Interviewer: The target is a response regulatory domain-containing protein from an unclassified Halobacteriovorax, and the binder is a nanobody, numbered sequentially.

Target: MKFSGKMVLVVDDDERFIRLMKLYLEELDLIVESCESLKETYEVLDTYSPDLVLLDLNMTNEFGGEFLVLRNENKKLKKIPVCICSANQDYMIAKTVIDLGVNDYIVKPVEKDLLLKKVSKILKRSEV

Starting design: QVQLVESGGGLVQAGGSLRLSCAASGRTFITYLSGWFRQAPGKEREFVAAIITRLGSTYYADSVKGRFTISRDNAKNTVYLQMNSLKPEDTAVYYCAADIRDLDSPSKRGHLYWGQGTQVTVSS

Predicted starting complex, target first:
């Protein structure tokens, strides 16, 4: 299935991971943009509204879950679907942050078919 | 190098209170997220409470909301769990957990650390 004209924002400071996500999501005809920090993410979200955010929790010098707290307090940002994509294997602590309204969670390393399935599911809901 | 040590557990009658402490020790580190989990015999470990260090935002499992309070003393690198109106169902080993970046490590990312646990027993 193709999602031409829809945009995914990848929030992750790992350049190799960002390139891999662009490669995988190209199969869905998605526009893929990236941010390497939360500051950059907030600046981009002031300008554009993506159809999905892929959010890393474990970034250099910061905890990505802080985005979810601030998103949940902002009516505009709260409408943007979020999928967490993180190397953190023990998500018992992360469950509290996930309960702030995330749409899905993927553990790194990311398998292509699973990523495309989960992203497609989220984007189909936004078309309803 | 970073270690989490729980204290404050014990035996208490139903309706009573306990305060658990979890001290983080090591050379130099940044704590991003701290939390409490518990595990009763024969059950899976379950989430109790969490606090995000920078924002101070707190989160609780439904079963403890209104009775338990998580807080943090940043100067002491210690997180607390104040447990009031205790019930026999609260009986468990309580574990402290934290997402910590060890500044003496070459890694610039946080890693999950667990304490060894402290027993809380609530008698009816």
């Amino acid at each position: 299935m193709k999602f031409s004209g829809k945009m995914v924002l990848v929030v992750d400071d790992d350049e190799r991971f960002i390139r891999l996500m662009k490669l995988y999501l190209e199969e869905l005809d998605l526009i893929v943009e990236s941010c390497e920090s939360l500051k950059e993410t907030y600046e981009v979200l002031d300008t554009y509204s993506p159809d999905l955010v892929l959010l890393d929790l474990n970034m250099t010098n910061e905890f990505g879950g802080e985005f979810l707290v601030l998103r949940n307090e902002n009516k505009k940002l709260k409408k943007i679907p979020v999928c967490i994509c993180s190397a953190n294997q023990d998500y018992m602590i992360a469950k509290t942050v996930i309960d702030l309204g995330v749409n899905d969670y993927i553990v790194k390393p990311v398998e292509k078919d699973l990523l495309l399935k989960k992203v497609s599911k989220i984007l189909k809901r936004s078309e309803v | 190098q970073v270690q989490l040590v729980e204290s404050g557990g014990g035996l208490v009658q139903a309706g009573g209170s306990l305060r658990l402490s979890c001290a983080a020790s090591g050379r130099t580190f940044i704590t991003y997220l701290s939390g409490w989990f518990r595990q009763a015999p024969g059950k899976e470990r379950e989430f109790v409470a969490a606090i995000i260090t920078r924002l101070g935002s707190t989160y609780y499992a439904d079963s403890v909301k209104g009775r338990f309070t998580i807080s943090r003393d940043n100067a002491k690198n210690t997180v607390y769990l104040q447990m009031n109106s205790l019930k026999p169902e609260d009986t468990a080993v309580y574990y402290c957990a934290a997402d910590i970046r060890d500044l003496d490590s070459p890694s610039k990312r946080g890693h999950l650390y667990w304490g060894q646990g402290t027993q809380v027993t609530v008698s009816s």

How does the design sit?

Designer: Every structure and binding effect here is computed, not measured. The binder's CDR3 meets the target's loop around N58 and N61, CDR1 touches target F63, and CDR2 reaches target E66, V69 and L100. Framework aromatics lie against a target helix bearing M92, I93 and T96. Each trial is compared with the template, the best design so far.

Interviewer: Does D99E+R101Q make the binder–target association less stable?

Designer: No, predicted stability is about the same. In CDR3, E99 adds a hydrogen bond to target N58 and packs against target F63, while Q101 keeps arginine's bond to target N61. Packing lost at binder I52 and K108 may offset the additions. The template stays.

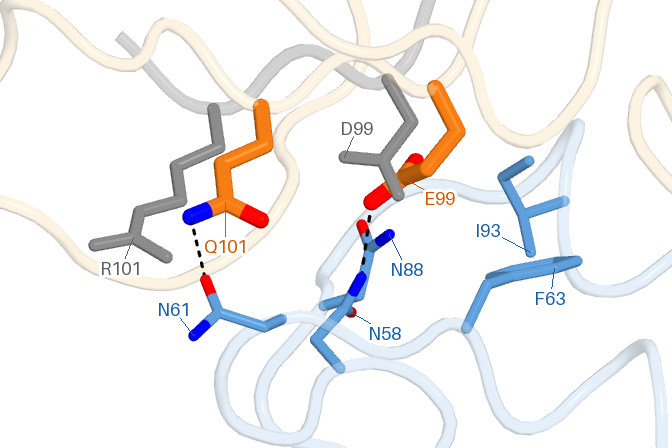
D99E+R101Q near target N58, N61 and F63, with old side chains gray, new ones orange and target residues blue. The close-ups each come from a single predicted structure, whose polar contacts are dashed; a bond that most other predictions lack is treated as absent in the text.

Interviewer: Does Y32E enhance binding?

Designer: No, it greatly reduces predicted binding. This CDR1 tyrosine rests against target N61, E62 and F63. The variant has no reliable pose, so I can only infer that trading a broad ring for a charge suits this acidic neighborhood poorly.

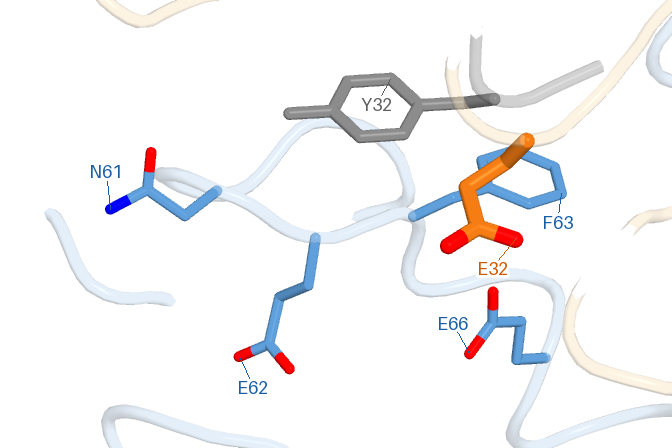
Y32E laid onto the earlier design's pose, with target N61, E62, F63 and E66.

Interviewer: Is binding impaired by Y59V?

Designer: Not at all; it's predicted to improve. In CDR2, valine keeps tyrosine's contact with target L100 and adds target D99, while binder F47 picks up target K95. A compact side chain may let this helix end settle closer. Y59V enters the template.

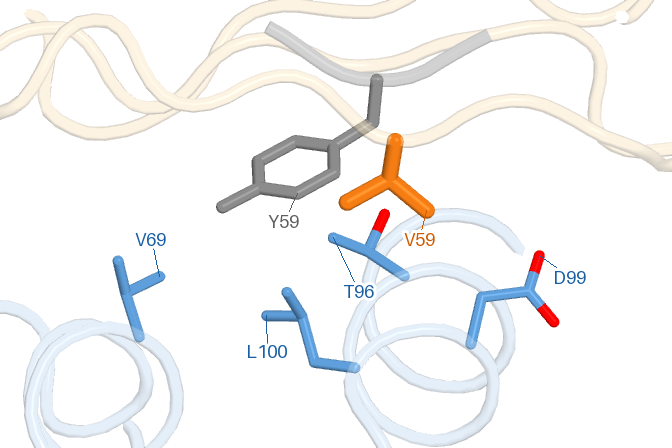
Y59V beside target D99 and L100.

Interviewer: What's L33F+G110N likely to do to binding?

Designer: Likely diminish it. In CDR1, leucine touches target F63, M92 and T96, but phenylalanine keeps only F63. In CDR3, glycine's backbone bond to target N58 gives way to a bond from asparagine to target E62's backbone. Either larger residue might fit poorly, and neither is kept.

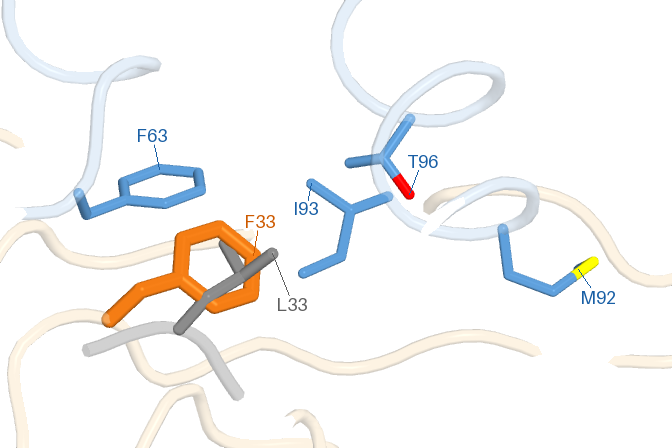
L33F among target F63, M92, I93 and T96.

Interviewer: Claim: R101L+L112H and the template bind about equally. True or false?

Designer: False; the variant is predicted to bind worse. Leucine at 101 cannot hydrogen-bond to target N61. Further along CDR3, position 112 shifts from target D90 to M92 and I93, putting a polar histidine against greasy side chains. That may be a mismatch, but the two effects aren't separated.

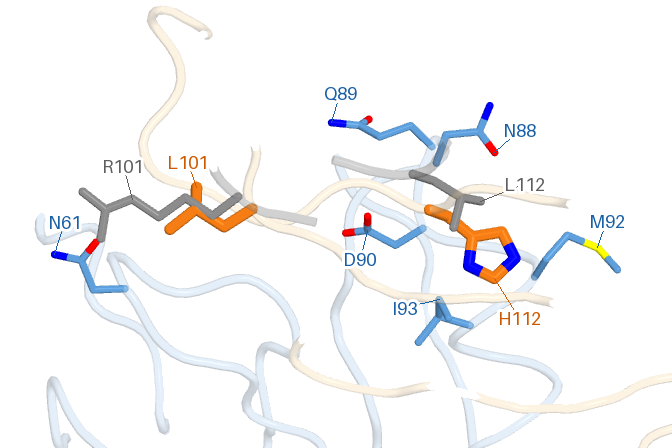
R101L+L112H with target N61, D90, M92 and I93.

Interviewer: Quick sanity check on D99F+H111Q: gain, loss, or wash?

Designer: A predicted gain. Binder D99 only grazes target F63, whereas phenylalanine lies against target N58, F63 and I93, plausibly filling a largely hydrophobic space. Position 111 has no lasting contact either way, though an indirect contribution is possible. Both substitutions join the template.

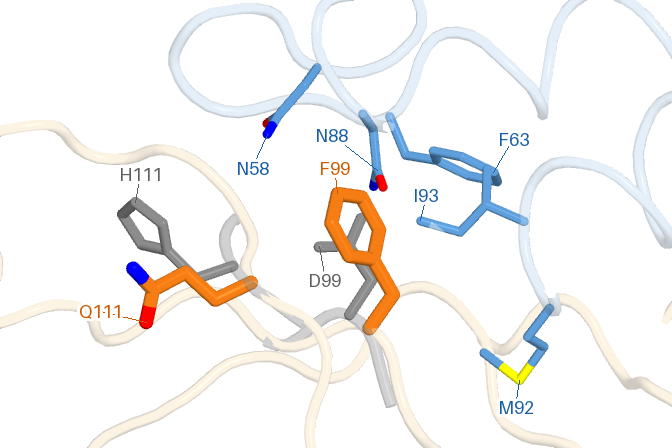
D99F+H111Q with target N58, F63 and I93.

Interviewer: Does S57D make the association less stable?

Designer: Yes, it becomes less stable in the prediction. Both residues touch target V69 from CDR2, but aspartate brings a negative charge near target E73. Repulsion is the likely cost, and serine stays.

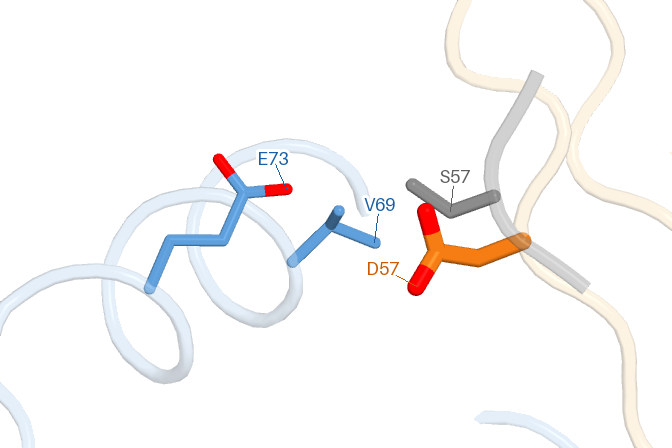
S57D near target V69 and E73.

Interviewer: Does A50V+T53V enhance binding?

Designer: Yes, it enhances predicted binding. In CDR2, alanine hardly reaches target T96, while valine packs against it. Binder F37 and F47 also close on T96, and binder L33 shifts from target M92 and T96 to F63. Position 53 makes no persistent contact before or after. A snugger fit around T96 is plausible, though neither substitution is tried alone. Both carry forward.

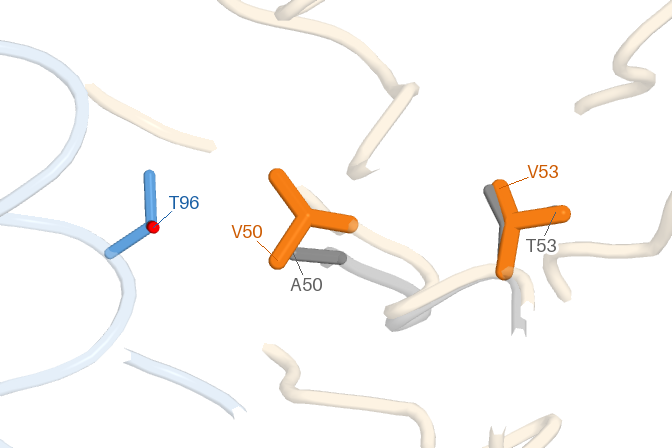
A50V+T53V with target T96.

Interviewer: Is binding impaired by R101Y+L112K?

Designer: Yes, the prediction is severe impairment. Tyrosine touches target N61 without arginine's hydrogen bond. Lysine gives up leucine's packing on target M92 and I93 for a salt bridge to target D90, and binder F37 and F47 lose target T96. The new charge pair apparently cannot make up for all that.

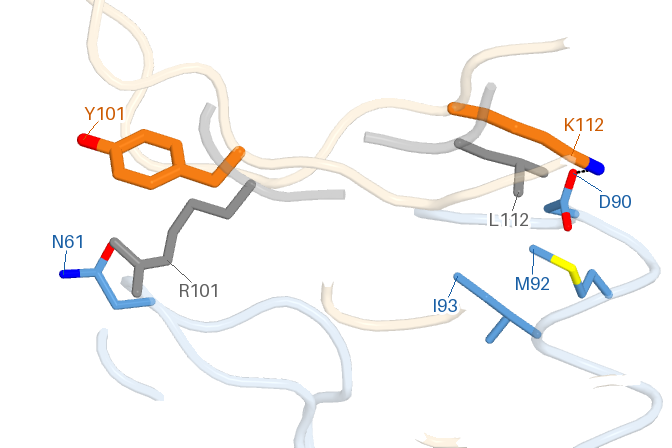
R101Y+L112K with target N61, D90, M92 and I93.

Interviewer: What's L55G likely to do to binding?

Designer: Likely diminish it greatly. This CDR2 leucine covers target E66, V69 and L70 along a helix, and glycine holds none of them. With just one substitution, the loss points to that packing, though a looser loop could contribute.

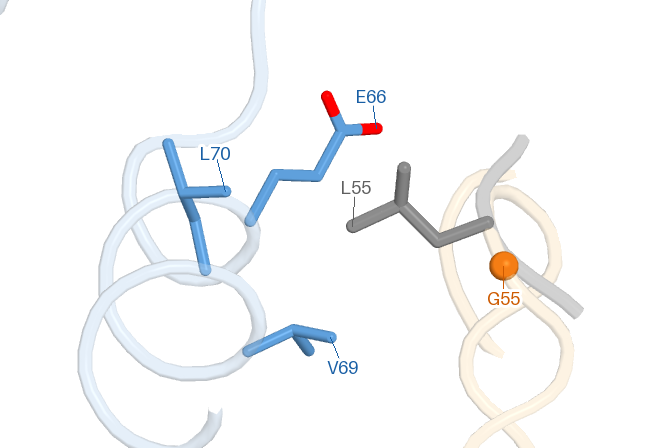
L55G beside target E66, V69 and L70.

Interviewer: Claim: V59E+F99G and the template bind about equally. True or false?

Designer: False; predicted binding is far worse. Glutamate still touches target L100, though a charge suits leucine poorly. Glycine gives up the ring's contacts with target N58, F63 and I93, and binder Y32 loses its bonds to the target backbone. I suspect the emptied space most, but both substitutions could hurt.

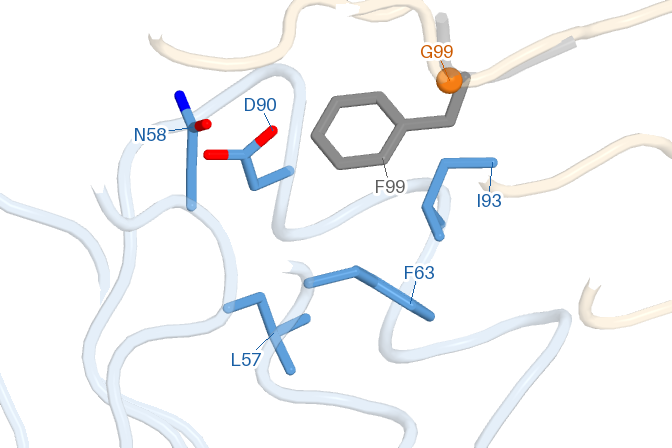
F99G with target N58, F63 and I93.

Interviewer: Quick sanity check on I52W+F99K: gain, loss, or wash?

Designer: A large predicted loss. In CDR2, tryptophan leaves isoleucine's partner, target F63, for target G65, E66, V69, V97 and L100. Lysine keeps target F63 and forms a salt bridge with target D90, but loses target N58 and I93. Crowding at 52 or a partly buried charge at 99 could outweigh the new contacts.

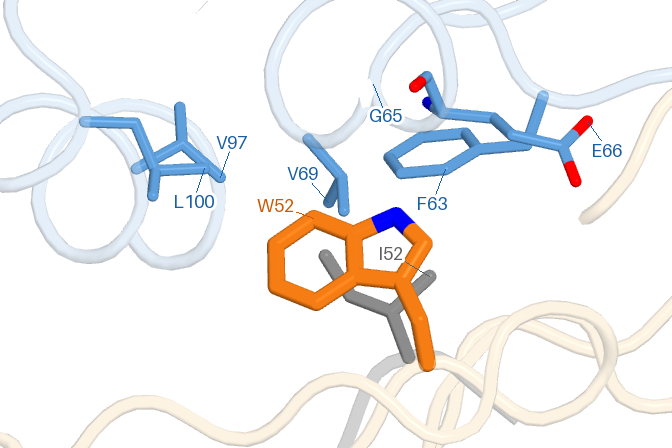
I52W among target F63, G65, E66, V69, V97 and L100.

Interviewer: Does K108P make the association less stable?

Designer: No, computed stability hardly changes. This CDR3 position bonds to target N61 backbone to backbone, and proline preserves that while touching target T60. The lysine side chain seems dispensable, but the template stays.

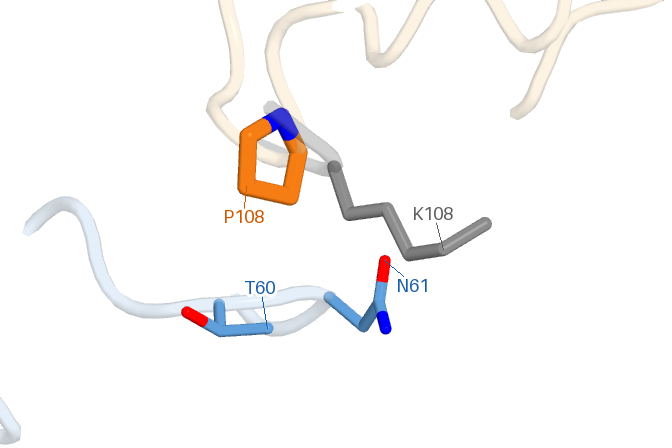
K108P beside target T60 and N61.

Interviewer: Does S107G+L112G enhance binding?

Designer: No, it sharply reduces predicted binding. Position 107 has no stable contact either way, while glycine at 112 abandons target M92 and I93. Binder K108's backbone bond and the framework's contacts with target T96 also go. Lost packing and a floppier CDR3 are both plausible causes.

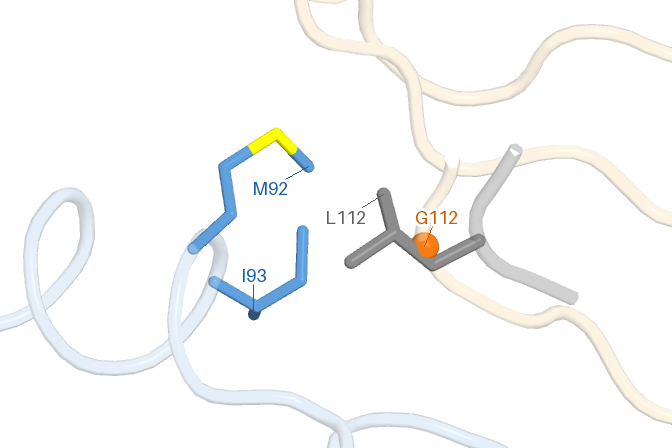
L112G beside target M92 and I93.

Interviewer: Is binding impaired by Y32E+V50I?

Designer: Yes, it's predicted to be impaired. Glutamate keeps target F63, but loses tyrosine's bonds to the backbone of target N61 and E62 and sits near the like charge of target E66. Isoleucine touches target T96, as valine does. Given the earlier Y32E result, glutamate is the likelier cause.

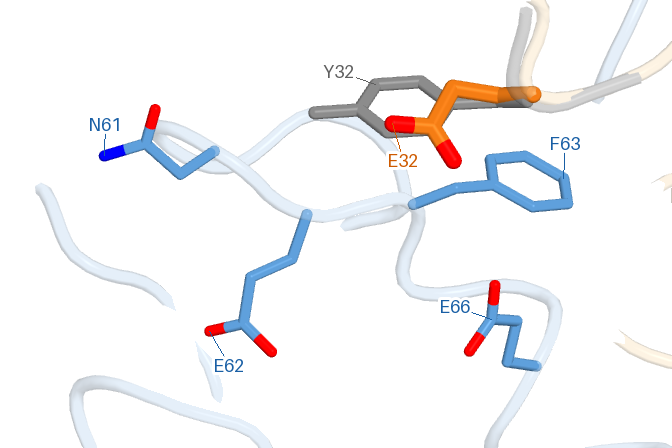
Y32E with target N61, E62, F63 and E66.

Interviewer: What's V59I+R101S likely to do to binding?

Designer: Likely nothing much. Isoleucine exchanges valine's packing on target L100 for glancing contacts with target V69, T96, V97 and L100. Serine lets go of target N61, which binder Y32 now packs against. So the hydrogen bond from 101 appears optional, and its loss alone may not explain the leucine and tyrosine results.

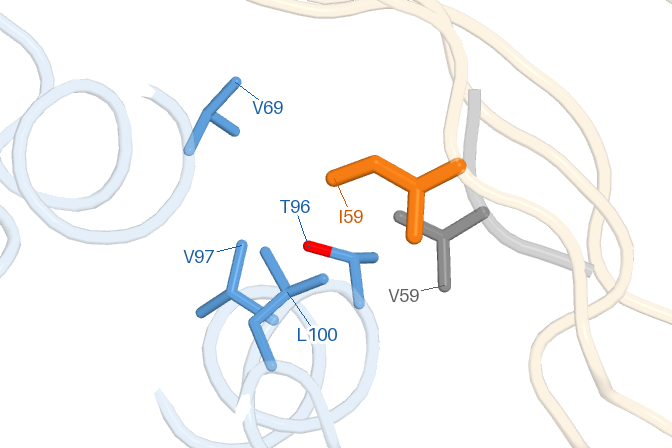
V59I near target V69, T96, V97 and L100.

Interviewer: Which design comes out best?

Designer: The template carrying A50V+T53V+Y59V+D99F+H111Q. It is predicted to bind far better than the start, with a confidently modelled interface.

Final design: QVQLVESGGGLVQAGGSLRLSCAASGRTFITYLSGWFRQAPGKEREFVAVIIVRLGSTVYADSVKGRFTISRDNAKNTVYLQMNSLKPEDTAVYYCAAFIRDLDSPSKRGQLYWGQGTQVTVSS

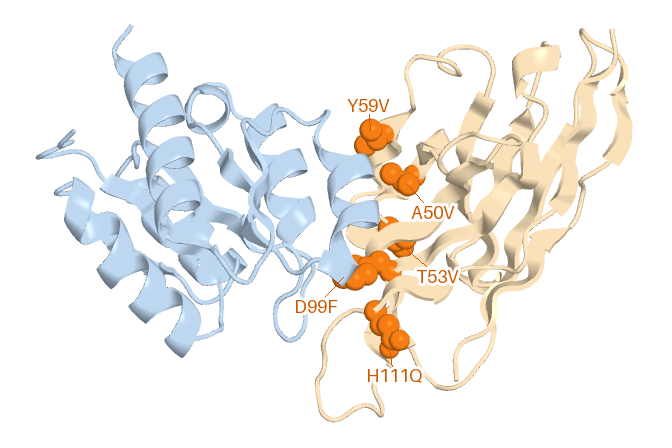
The whole final complex, target pale blue and binder pale orange, with side chains that differ from the start as orange spheres.

Interviewer: What does this target want from a binder?

Designer: The predictions favor well-fitted hydrophobic packing: leucine at binder 55 against target V69 and L70, phenylalanine at 99 against target F63 and I93, and leucine at 112 against target M92 and I93. Compact valines suit binder 50 and 59, facing target T96 and L100. Tyrosine at binder 32 both packs and bonds to the target's loop. The evidence for 50, 99 and 112 comes from paired substitutions.

Binder R54 and R109 keep salt bridges to target E66 and D13, though neither is varied, while 101 and 108 tolerate some change. The predictions disfavor acidic residues at binder 32 and 57, near target E66 and E73, as well as variants that enlarge 33 or 52, strip packing residues to glycine, or trade hydrophobic contact for a salt bridge to target D90.